Q: How can a nanobody grip a small protein whose surface mixes greasy side chains, charged groups and exposed backbone? The target is a DUF1858 domain-containing protein.

Target sequence: MTITKEMTITEVVTKYPKTIPIFYKHGMGCLGCAAAQFENIEQGARAHGINIDELIADLNKVVAEQAQS

Starting nanobody: QLQLVESGGGLVQAGGSLRLSCTASGRANLMGWFRQGPGKEREFVALIDLSDGSEYYADSVKGRFTISRDNAKNTLYLQMNSLKSEDTAVYYCAAFVIYPEDPRLYQYWGKGTRVTVSS

This is the structural model for those sequences.
Amino acid sequence: MTITKEMTITEVVTKYPKTIPIFYKHGMGCLGCAAAQFENIEQGARAHGINIDELIADLNKVVAEQAQS
Amino acid sequence: QLQLVESGGGLVQAGGSLRLSCTASGRANLMGWFRQGPGKEREFVALIDLSDGSEYYADSVKGRFTISRDNAKNTLYLQMNSLKSEDTAVYYCAAFVIYPEDPRLYQYWGKGTRVTVSS
């Protein structure tokens, strides 16, 4: 599992740009605002009422698909 | 700075269709549409990954809205079909830019185009 809930949102989206739509699909608010620059995925999910397990699963699925291409 | 100009908003009857356009002044990694209804926060509508054409939709619009692009004109489209009163909002074009070795996500937004769906 490449992406963990302790990673910051900014480091994930800059390293894996295909994760951007996944965050928005799950209801993550502002990815580029000042707060999002320092939040980890768990903090962001909690702040927006997002299911962290589903989000992490979808994020890792996208990263796995990008690595195979 | 990347500039985005939306057009195509207007008044439409429920069940009708409308196509929004967004012209960008430069390249982006992803582009898409967000909307803000009266008294609500801005919400995701659709995104397209400009590297491979992958499309992503909010559940509320899936099957009714289609995102597309014209690379030659650097223009993004949102085809909105089967419109409902709850689709009433200001629609914003958005672009996301990531530079190598830069730890920040750059976001750019248009001024918005108003869509009103009457019942």
């Amino acid at each position: 599992m490449t992406i963990t809930k302790e990673m910051t949102i900014t480091e994930v989206v800059t390293k894996y740009p295909k994760t951007i739509p996944i965050f928005y699909k799950h209801g993550m608010g502002c990815l580029g605002c000042a707060a999002a620059q320092f939040e980890n995925i768990e903090q962001g999910a909690r702040a927006h009422g997002i299911n962290i397990d589903e989000l992490i699963a979808d994020l890792n699925k996208v990263v796995a698909e990008q690595a195979q291409s | 700075q990347l500039q985005l100009v939306e057009s195509g908003g207007g008044l439409v009857q429920a069940g009708g269709s409308l196509r929004l356009s967004c012209t960008a002044s430069g390249r982006a990694n992803l582009m898409g549409w967000f909307r803000q209804g009266p008294g609500k926060e801005r919400e995701f509508v659709a995104l397209i990954d400009l590297s491979d054409g992958s499309e992503y939709y909010a559940d509320s619009v899936k099957g009714r809205f289609t995102i597309s692009r014209d690379n030659a004109k650097n223009t993004l489209y949102l085809q909105m079909n089967s419109l409902k009163s709850e689709d009433t909002a200001v629609y914003y074009c958005a672009a996301f830019v990531i530079y190598p070795e830069d730890p920040r996500l750059y976001q750019y937004w248009g001024k918005g185009t108003r869509v009103t769906v009457s019942s």

A: It has to cover nonpolar surface while giving partners to the polar groups it takes out of water. All structures and binding effects here are computed, not measured. Numbering runs sequentially along each chain rather than by an antibody scheme. Each trial makes replacements in the parent sequence, the best binder so far.

Q: What does S51T, in CDR2, do to the strength of the complex?

A: Nothing notable is predicted. Neither serine nor threonine keeps a lasting contact with the target, so the parent sequence stays.

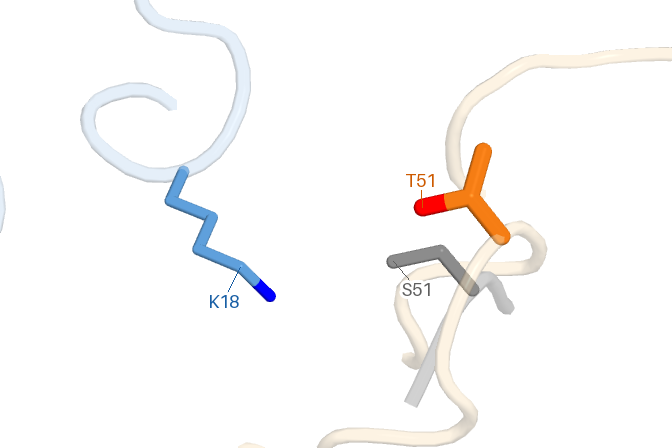
S51T near target Lys18, with the old side chain gray, the new one orange and target residues blue. Here and below, any dashes link polar atoms that lie close in one sampled model; the text goes by what most predictions agree on, which may be fewer bonds.

Q: Does L30W in CDR1, with D52Y in CDR2, compromise recognition of the target?

A: No, predicted recognition is about the same. The binder shifts, and position 30 trades target Pro21 for Val13, Thr14, Pro17 and Ile20. Binder positions 49 and 52 lose their salt bridges to target Lys18. The broad indole's packing may offset that loss, but neither replacement is kept.

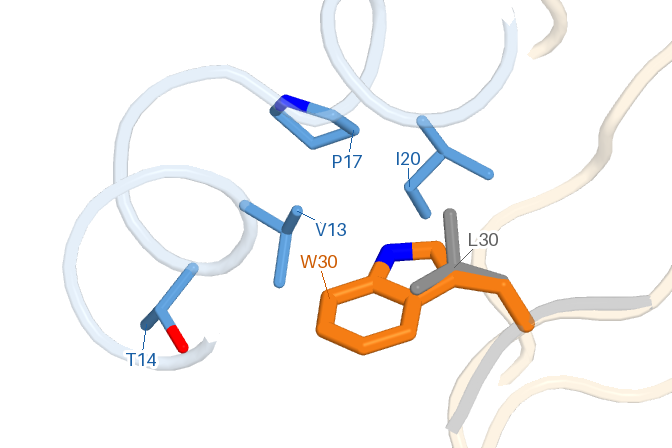
L30W with target Val13, Thr14, Pro17 and Ile20, the old binder laid onto the new pose.

Q: Is binding preserved, improved, or reduced following S51K plus I98L in CDR3?

A: Preserved, in the model. Binder Lys51 finds no stable partner, and Leu98 keeps target Thr14 but leaves Pro17. The pose moves, both salt bridges to target Lys18 open, and binder Phe96 leaves target Tyr24. The contacts don't explain why this costs so little. The parent sequence stands.

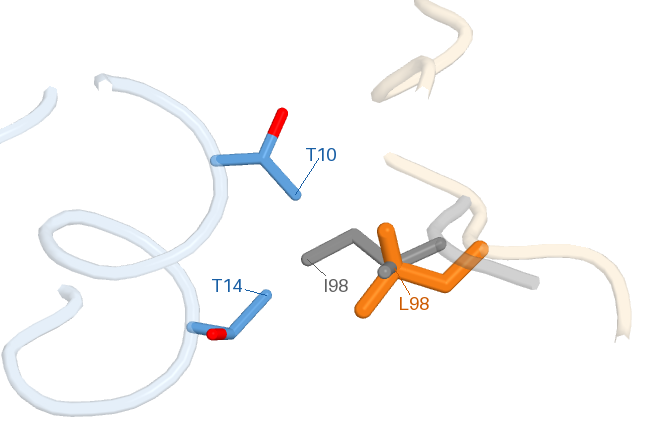
I98L with target Thr10 and Thr14, the old binder laid onto the new pose.

Q: What do L30Y and, in CDR3, F96R do to the strength of the complex?

A: They are predicted to weaken it greatly. In the parent sequence, Leu30 rests on target Pro21 and Phe96 on target Ile20 and Tyr24, whereas the variant cannot be placed reliably. Burying arginine's charge on that nonpolar patch is a plausible cause, though the new tyrosine may contribute.

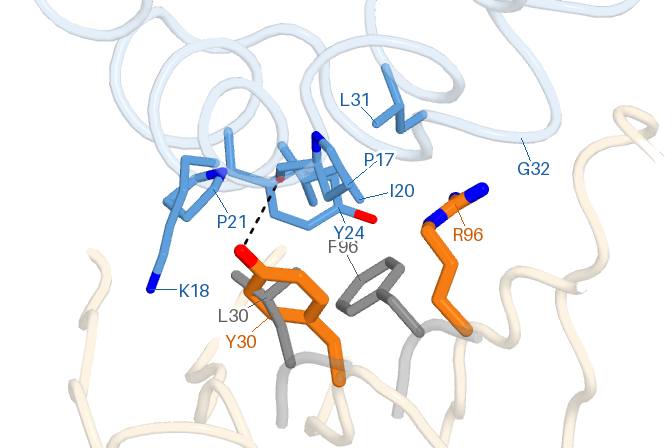
L30Y and F96R with target Ile20, Pro21 and Tyr24.

Q: Does I98L alone compromise recognition?

A: No, modelled recognition is essentially unaffected. Leucine again holds target Thr14 without Pro17. The shifted binder loses its salt bridges to target Lys18, and its Phe44 leaves target Tyr24. New hydrogen bonds may compensate, from the binder's Pro103 backbone to target Thr10 and from its Gln107 to the target's Gly29 backbone. Isoleucine stays.

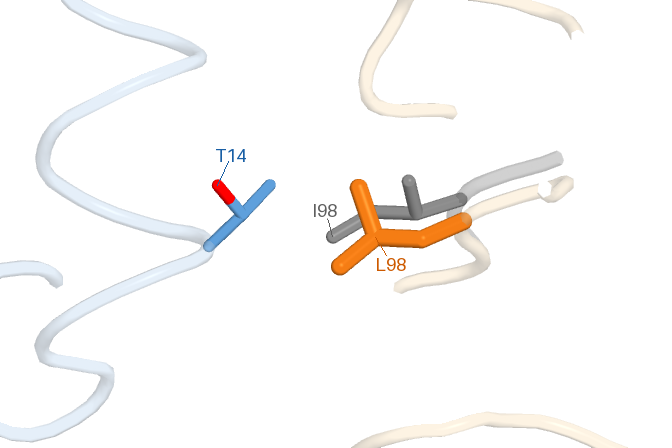
I98L with target Thr14, the old binder laid onto the new pose.

Q: Is binding preserved, improved, or reduced following Y56N, just past CDR2, and Q107E in CDR3?

A: Improved, by prediction, and both enter the parent sequence. Binder Asn56 still lies against target Pro21. Binder Glu107 keeps the hydrogen bond to target Tyr24 and adds one to the Gly32 backbone. A carboxylate suits backbone NH groups, but this trial cannot separate the two replacements.

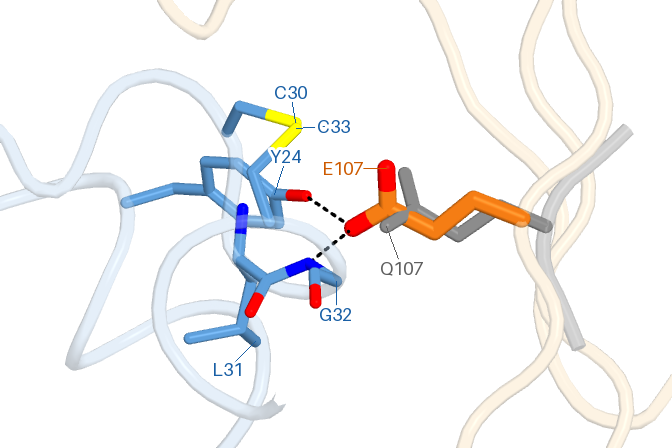
Q107E with target Tyr24 and the loop from Cys30 to Cys33.

Q: What does E107Y do to the strength of the complex?

A: It sharply weakens the predicted complex, and no dependable pose emerges. Glutamate links target Tyr24 and the Gly32 backbone, and a bulky ring probably cannot reproduce that arrangement. Glutamate stays.

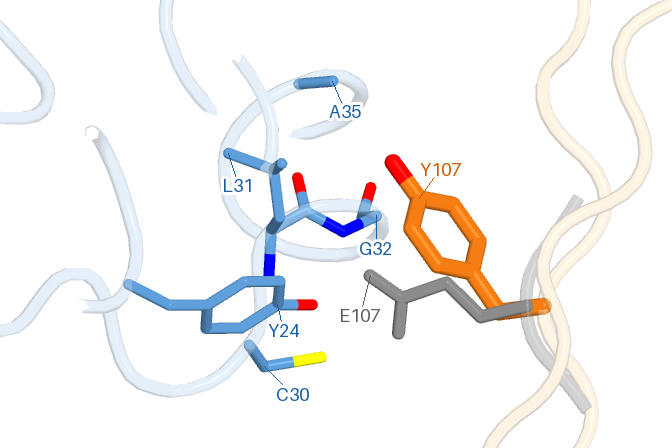
E107Y with target Tyr24, Leu31 and Gly32, the variant laid onto the earlier pose.

Q: Does N56R, with R104K in CDR3, compromise recognition?

A: Yes, predicted recognition suffers, so both are dropped. Binder position 56 exchanges packing against target Pro21 for a salt bridge to Glu65. Position 104, which only grazes target Thr10 and Thr14 as arginine, meets Gln37 as lysine. Binder Phe44 slides from target Tyr24 and Lys25 to Pro21, and the new ion pair may not repay the disturbed packing.

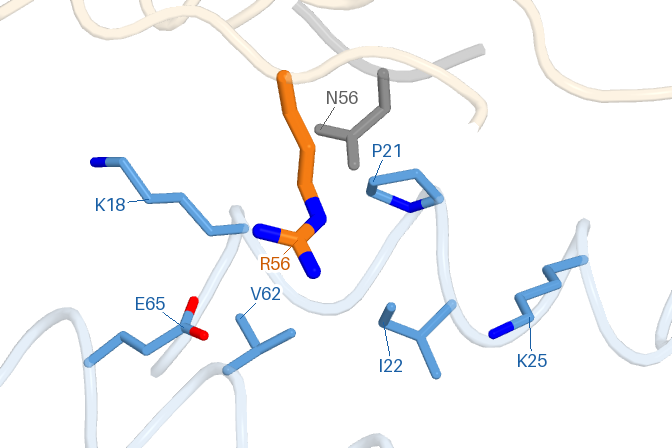
N56R with target Pro21, Lys25 and Glu65.

Q: Is binding preserved, improved, or reduced following I98V?

A: Preserved, as computed, and the parent sequence is unchanged. Valine, one carbon smaller, keeps target Thr14 and gives up Pro17, suggesting that the proline contact contributes little.

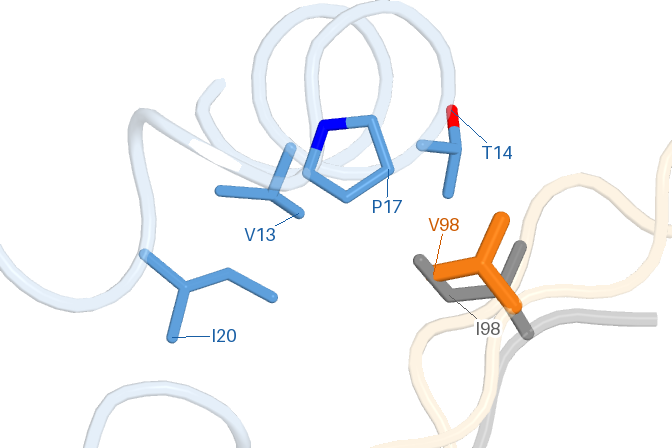
I98V with target Val13, Thr14, Pro17 and Ile20.

Q: What does I98V combined with E107Q do to the strength of the complex?

A: Nothing notable in the prediction, and neither is kept. Valine again misses target Pro17. Glutamine retains the hydrogen bond to target Tyr24 but not to the Gly32 backbone, so that bond and the negative charge both look dispensable here.

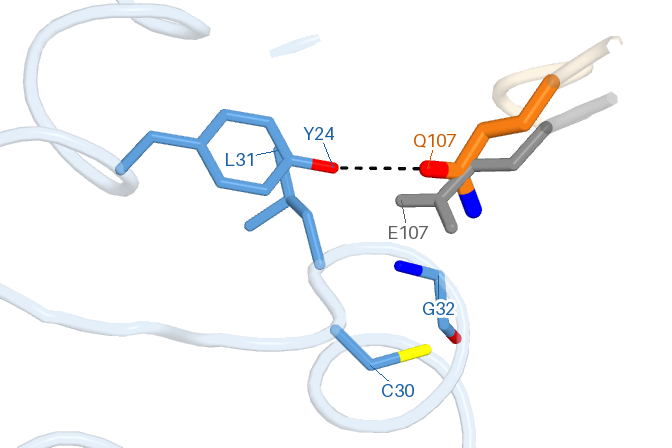
E107Q with target Tyr24, Cys30, Leu31 and Gly32.

Q: Does P103V, in CDR3, compromise recognition?

A: No, predicted recognition improves, and valine joins the parent sequence. Proline only brushes target Thr10 and Thr14, while valine settles against Thr10 and Glu11, its branched side chain probably covering that helix better. Elsewhere, binder Asn56 gains a hydrogen bond to target Lys25 and Glu107 reaches target Leu31, although binder Leu105 leaves target Ile20.

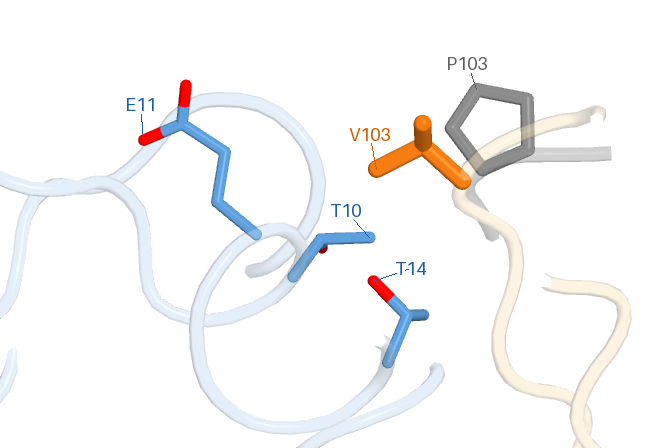
P103V with target Thr10, Glu11 and Thr14.

Q: Is binding preserved, improved, or reduced following D52Y and N56W?

A: Greatly reduced, in the model. Binder Trp56 leans on target Lys18 instead of Pro21 and Lys25, and binder Tyr52 has no lasting partner. As the pose shifts, both salt bridges to target Lys18 break, and binder Phe44 leaves target Tyr24 and Lys25. Earlier trials tolerate losing those bridges, so the accumulated losses are the likelier cause. Both replacements are discarded.

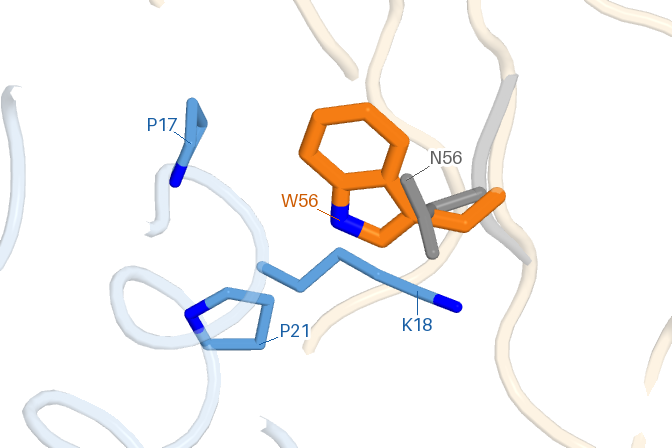
N56W with target Pro17, Lys18 and Pro21, the old binder laid onto the new pose.

Q: What do N56Y and F96L do to the strength of the complex?

A: They strengthen it, by prediction, and both are carried forward. The binder's restored Tyr56 keeps target Pro21 and hydrogen-bonds to Lys18 rather than Lys25. Its Leu96 covers target Ile20 and Tyr24, as phenylalanine does. Binder Leu47 moves from target Ile20 to Tyr24, and binder Leu105 regains Ile20. The smaller leucine may let its neighbours settle, but neither replacement is tested alone.

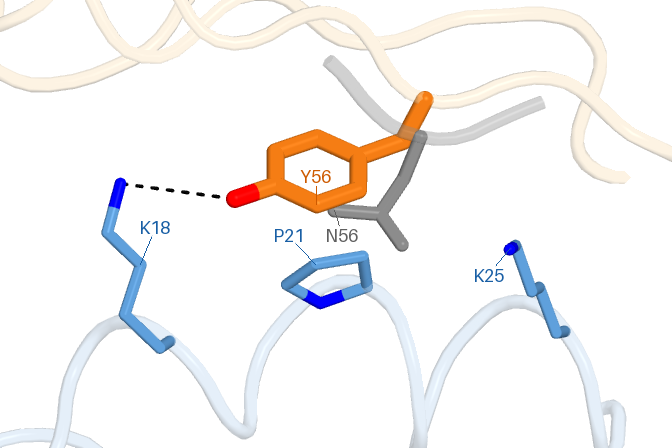
N56Y with target Lys18, Pro21 and Lys25.

Q: Does E55T, at the edge of CDR2, with E107Q compromise recognition?

A: No, computed recognition is about the same, and the parent sequence stays. Neither side chain at binder position 55 engages the target steadily. Glutamine keeps the hydrogen bond to target Tyr24 and bonds to the backbone at Gly29 and Leu31 instead of Leu31 and Gly32. This loop apparently accepts an amide or a carboxylate.

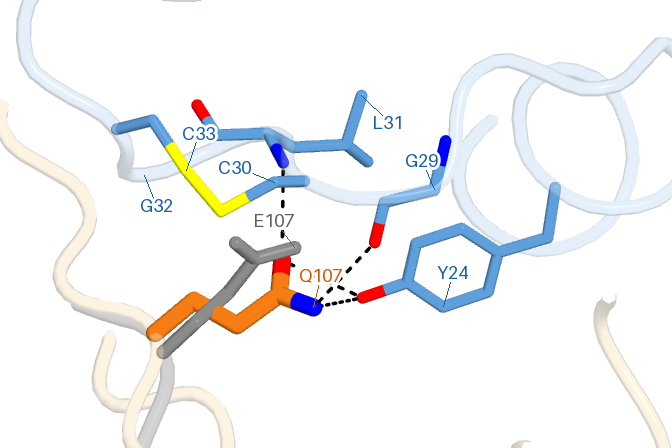
E107Q with target Tyr24 and the loop from Gly29 to Cys33.

Q: Is binding preserved, improved, or reduced following P100L and L105V, both in CDR3?

A: Reduced, according to the prediction, so neither is kept. Binder Leu105 spans target Val13, Ile20 and Leu31, whereas valine reaches only Val13. Binder Leu100 sits against target Thr14, which proline merely skims, but that probably cannot make up for the lost hydrophobic cover.

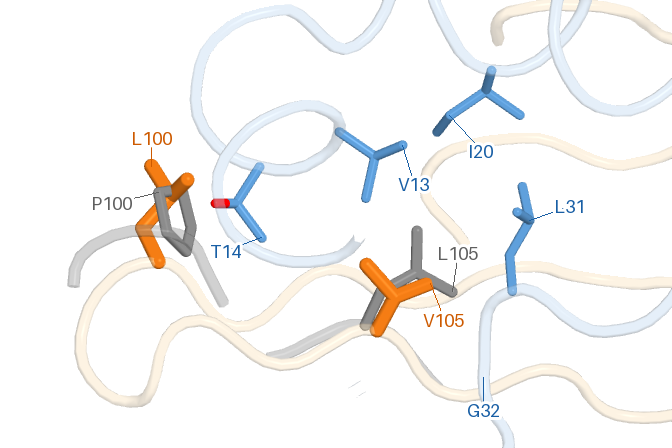
L105V and P100L with target Val13, Thr14, Ile20 and Leu31.

Q: What do L96I and R104K do to the strength of the complex?

A: Nothing notable is expected. Binder Ile96 keeps target Tyr24 but loses Ile20, which binder Ile98 picks up, perhaps in compensation. Lysine gives up arginine's hydrogen bond to target Gln37 at little apparent cost. The parent sequence stands.

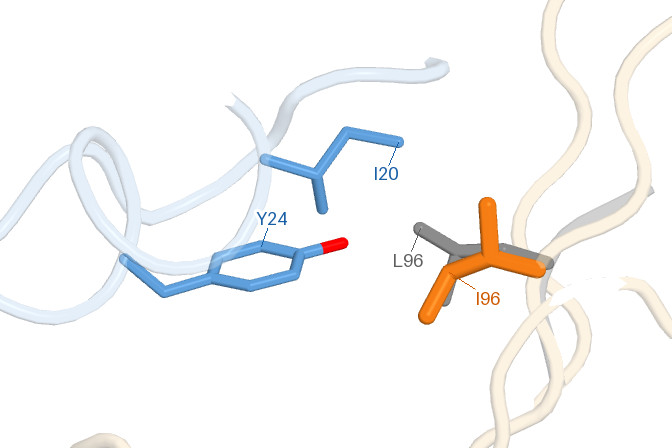
L96I with target Ile20 and Tyr24.

Q: Does L47F, in the framework just before CDR2, compromise recognition?

A: Yes, predicted recognition is severely compromised. Leucine touches target Pro21 and Tyr24, while phenylalanine keeps only Tyr24, and binder Ser54 loses its hydrogen bond to target Lys18. These modest changes don't fully explain so large a drop, though the rigid ring may fit poorly against the helix. Leucine stays.

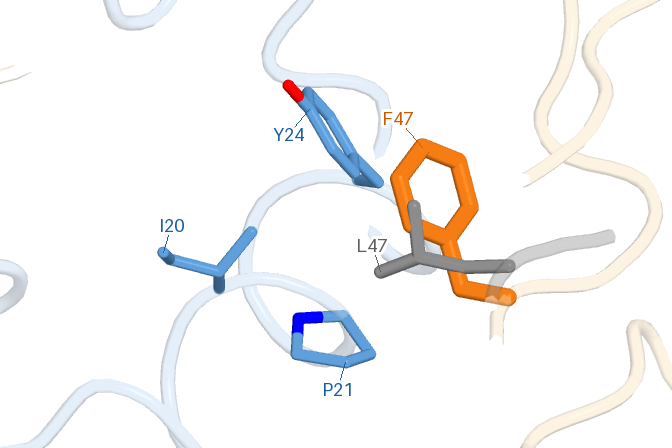
L47F with target Ile20, Pro21 and Tyr24.

Q: Which design comes out best overall?

A: The one carrying F96L, P103V and Q107E, with position 56 back at tyrosine. Its predicted binding is far better than the starting nanobody's, with moderate confidence in the interface.

Final sequence: QLQLVESGGGLVQAGGSLRLSCTASGRANLMGWFRQGPGKEREFVALIDLSDGSEYYADSVKGRFTISRDNAKNTLYLQMNSLKSEDTAVYYCAALVIYPEDVRLYEYWGKGTRVTVSS

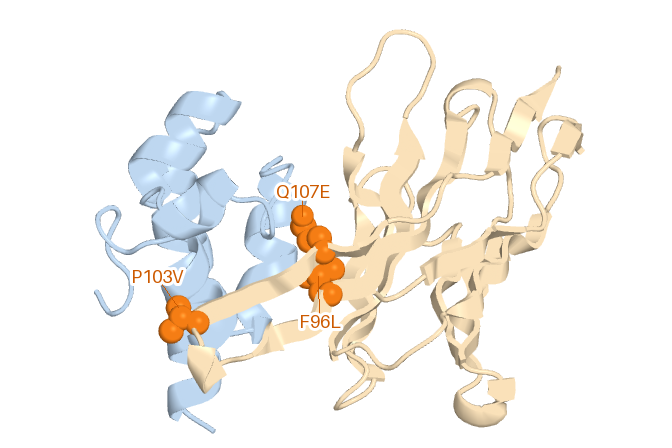
The whole final complex, with the target pale blue, the binder pale orange and side chains that differ from the start as orange spheres.

Q: What does this target want from a binder?

A: The predictions favor closely fitted aliphatic side chains over its helices: binder Leu47 on target Pro21 and Tyr24, Leu96 on target Ile20 and Tyr24, Val103 on target Thr10 and Glu11, and Leu105 across target Val13, Ile20 and Leu31. Binder Phe34 and Phe44 add cover for target Tyr24, while binder position 98 accepts isoleucine, leucine or valine.

Around that core, they favor glutamate or glutamine at binder position 107, bonding to target Tyr24 and the nearby loop backbone. Binder Asp49, Asp52, Ser54 and Tyr56 surround target Lys18, although the salt bridges are sometimes expendable.

They argue against phenylalanine at binder position 47 and tyrosine at 107. With less certainty, because these come in paired replacements, they also disfavor arginine at 96, arginine or tryptophan at 56, and shortening Leu105 to valine.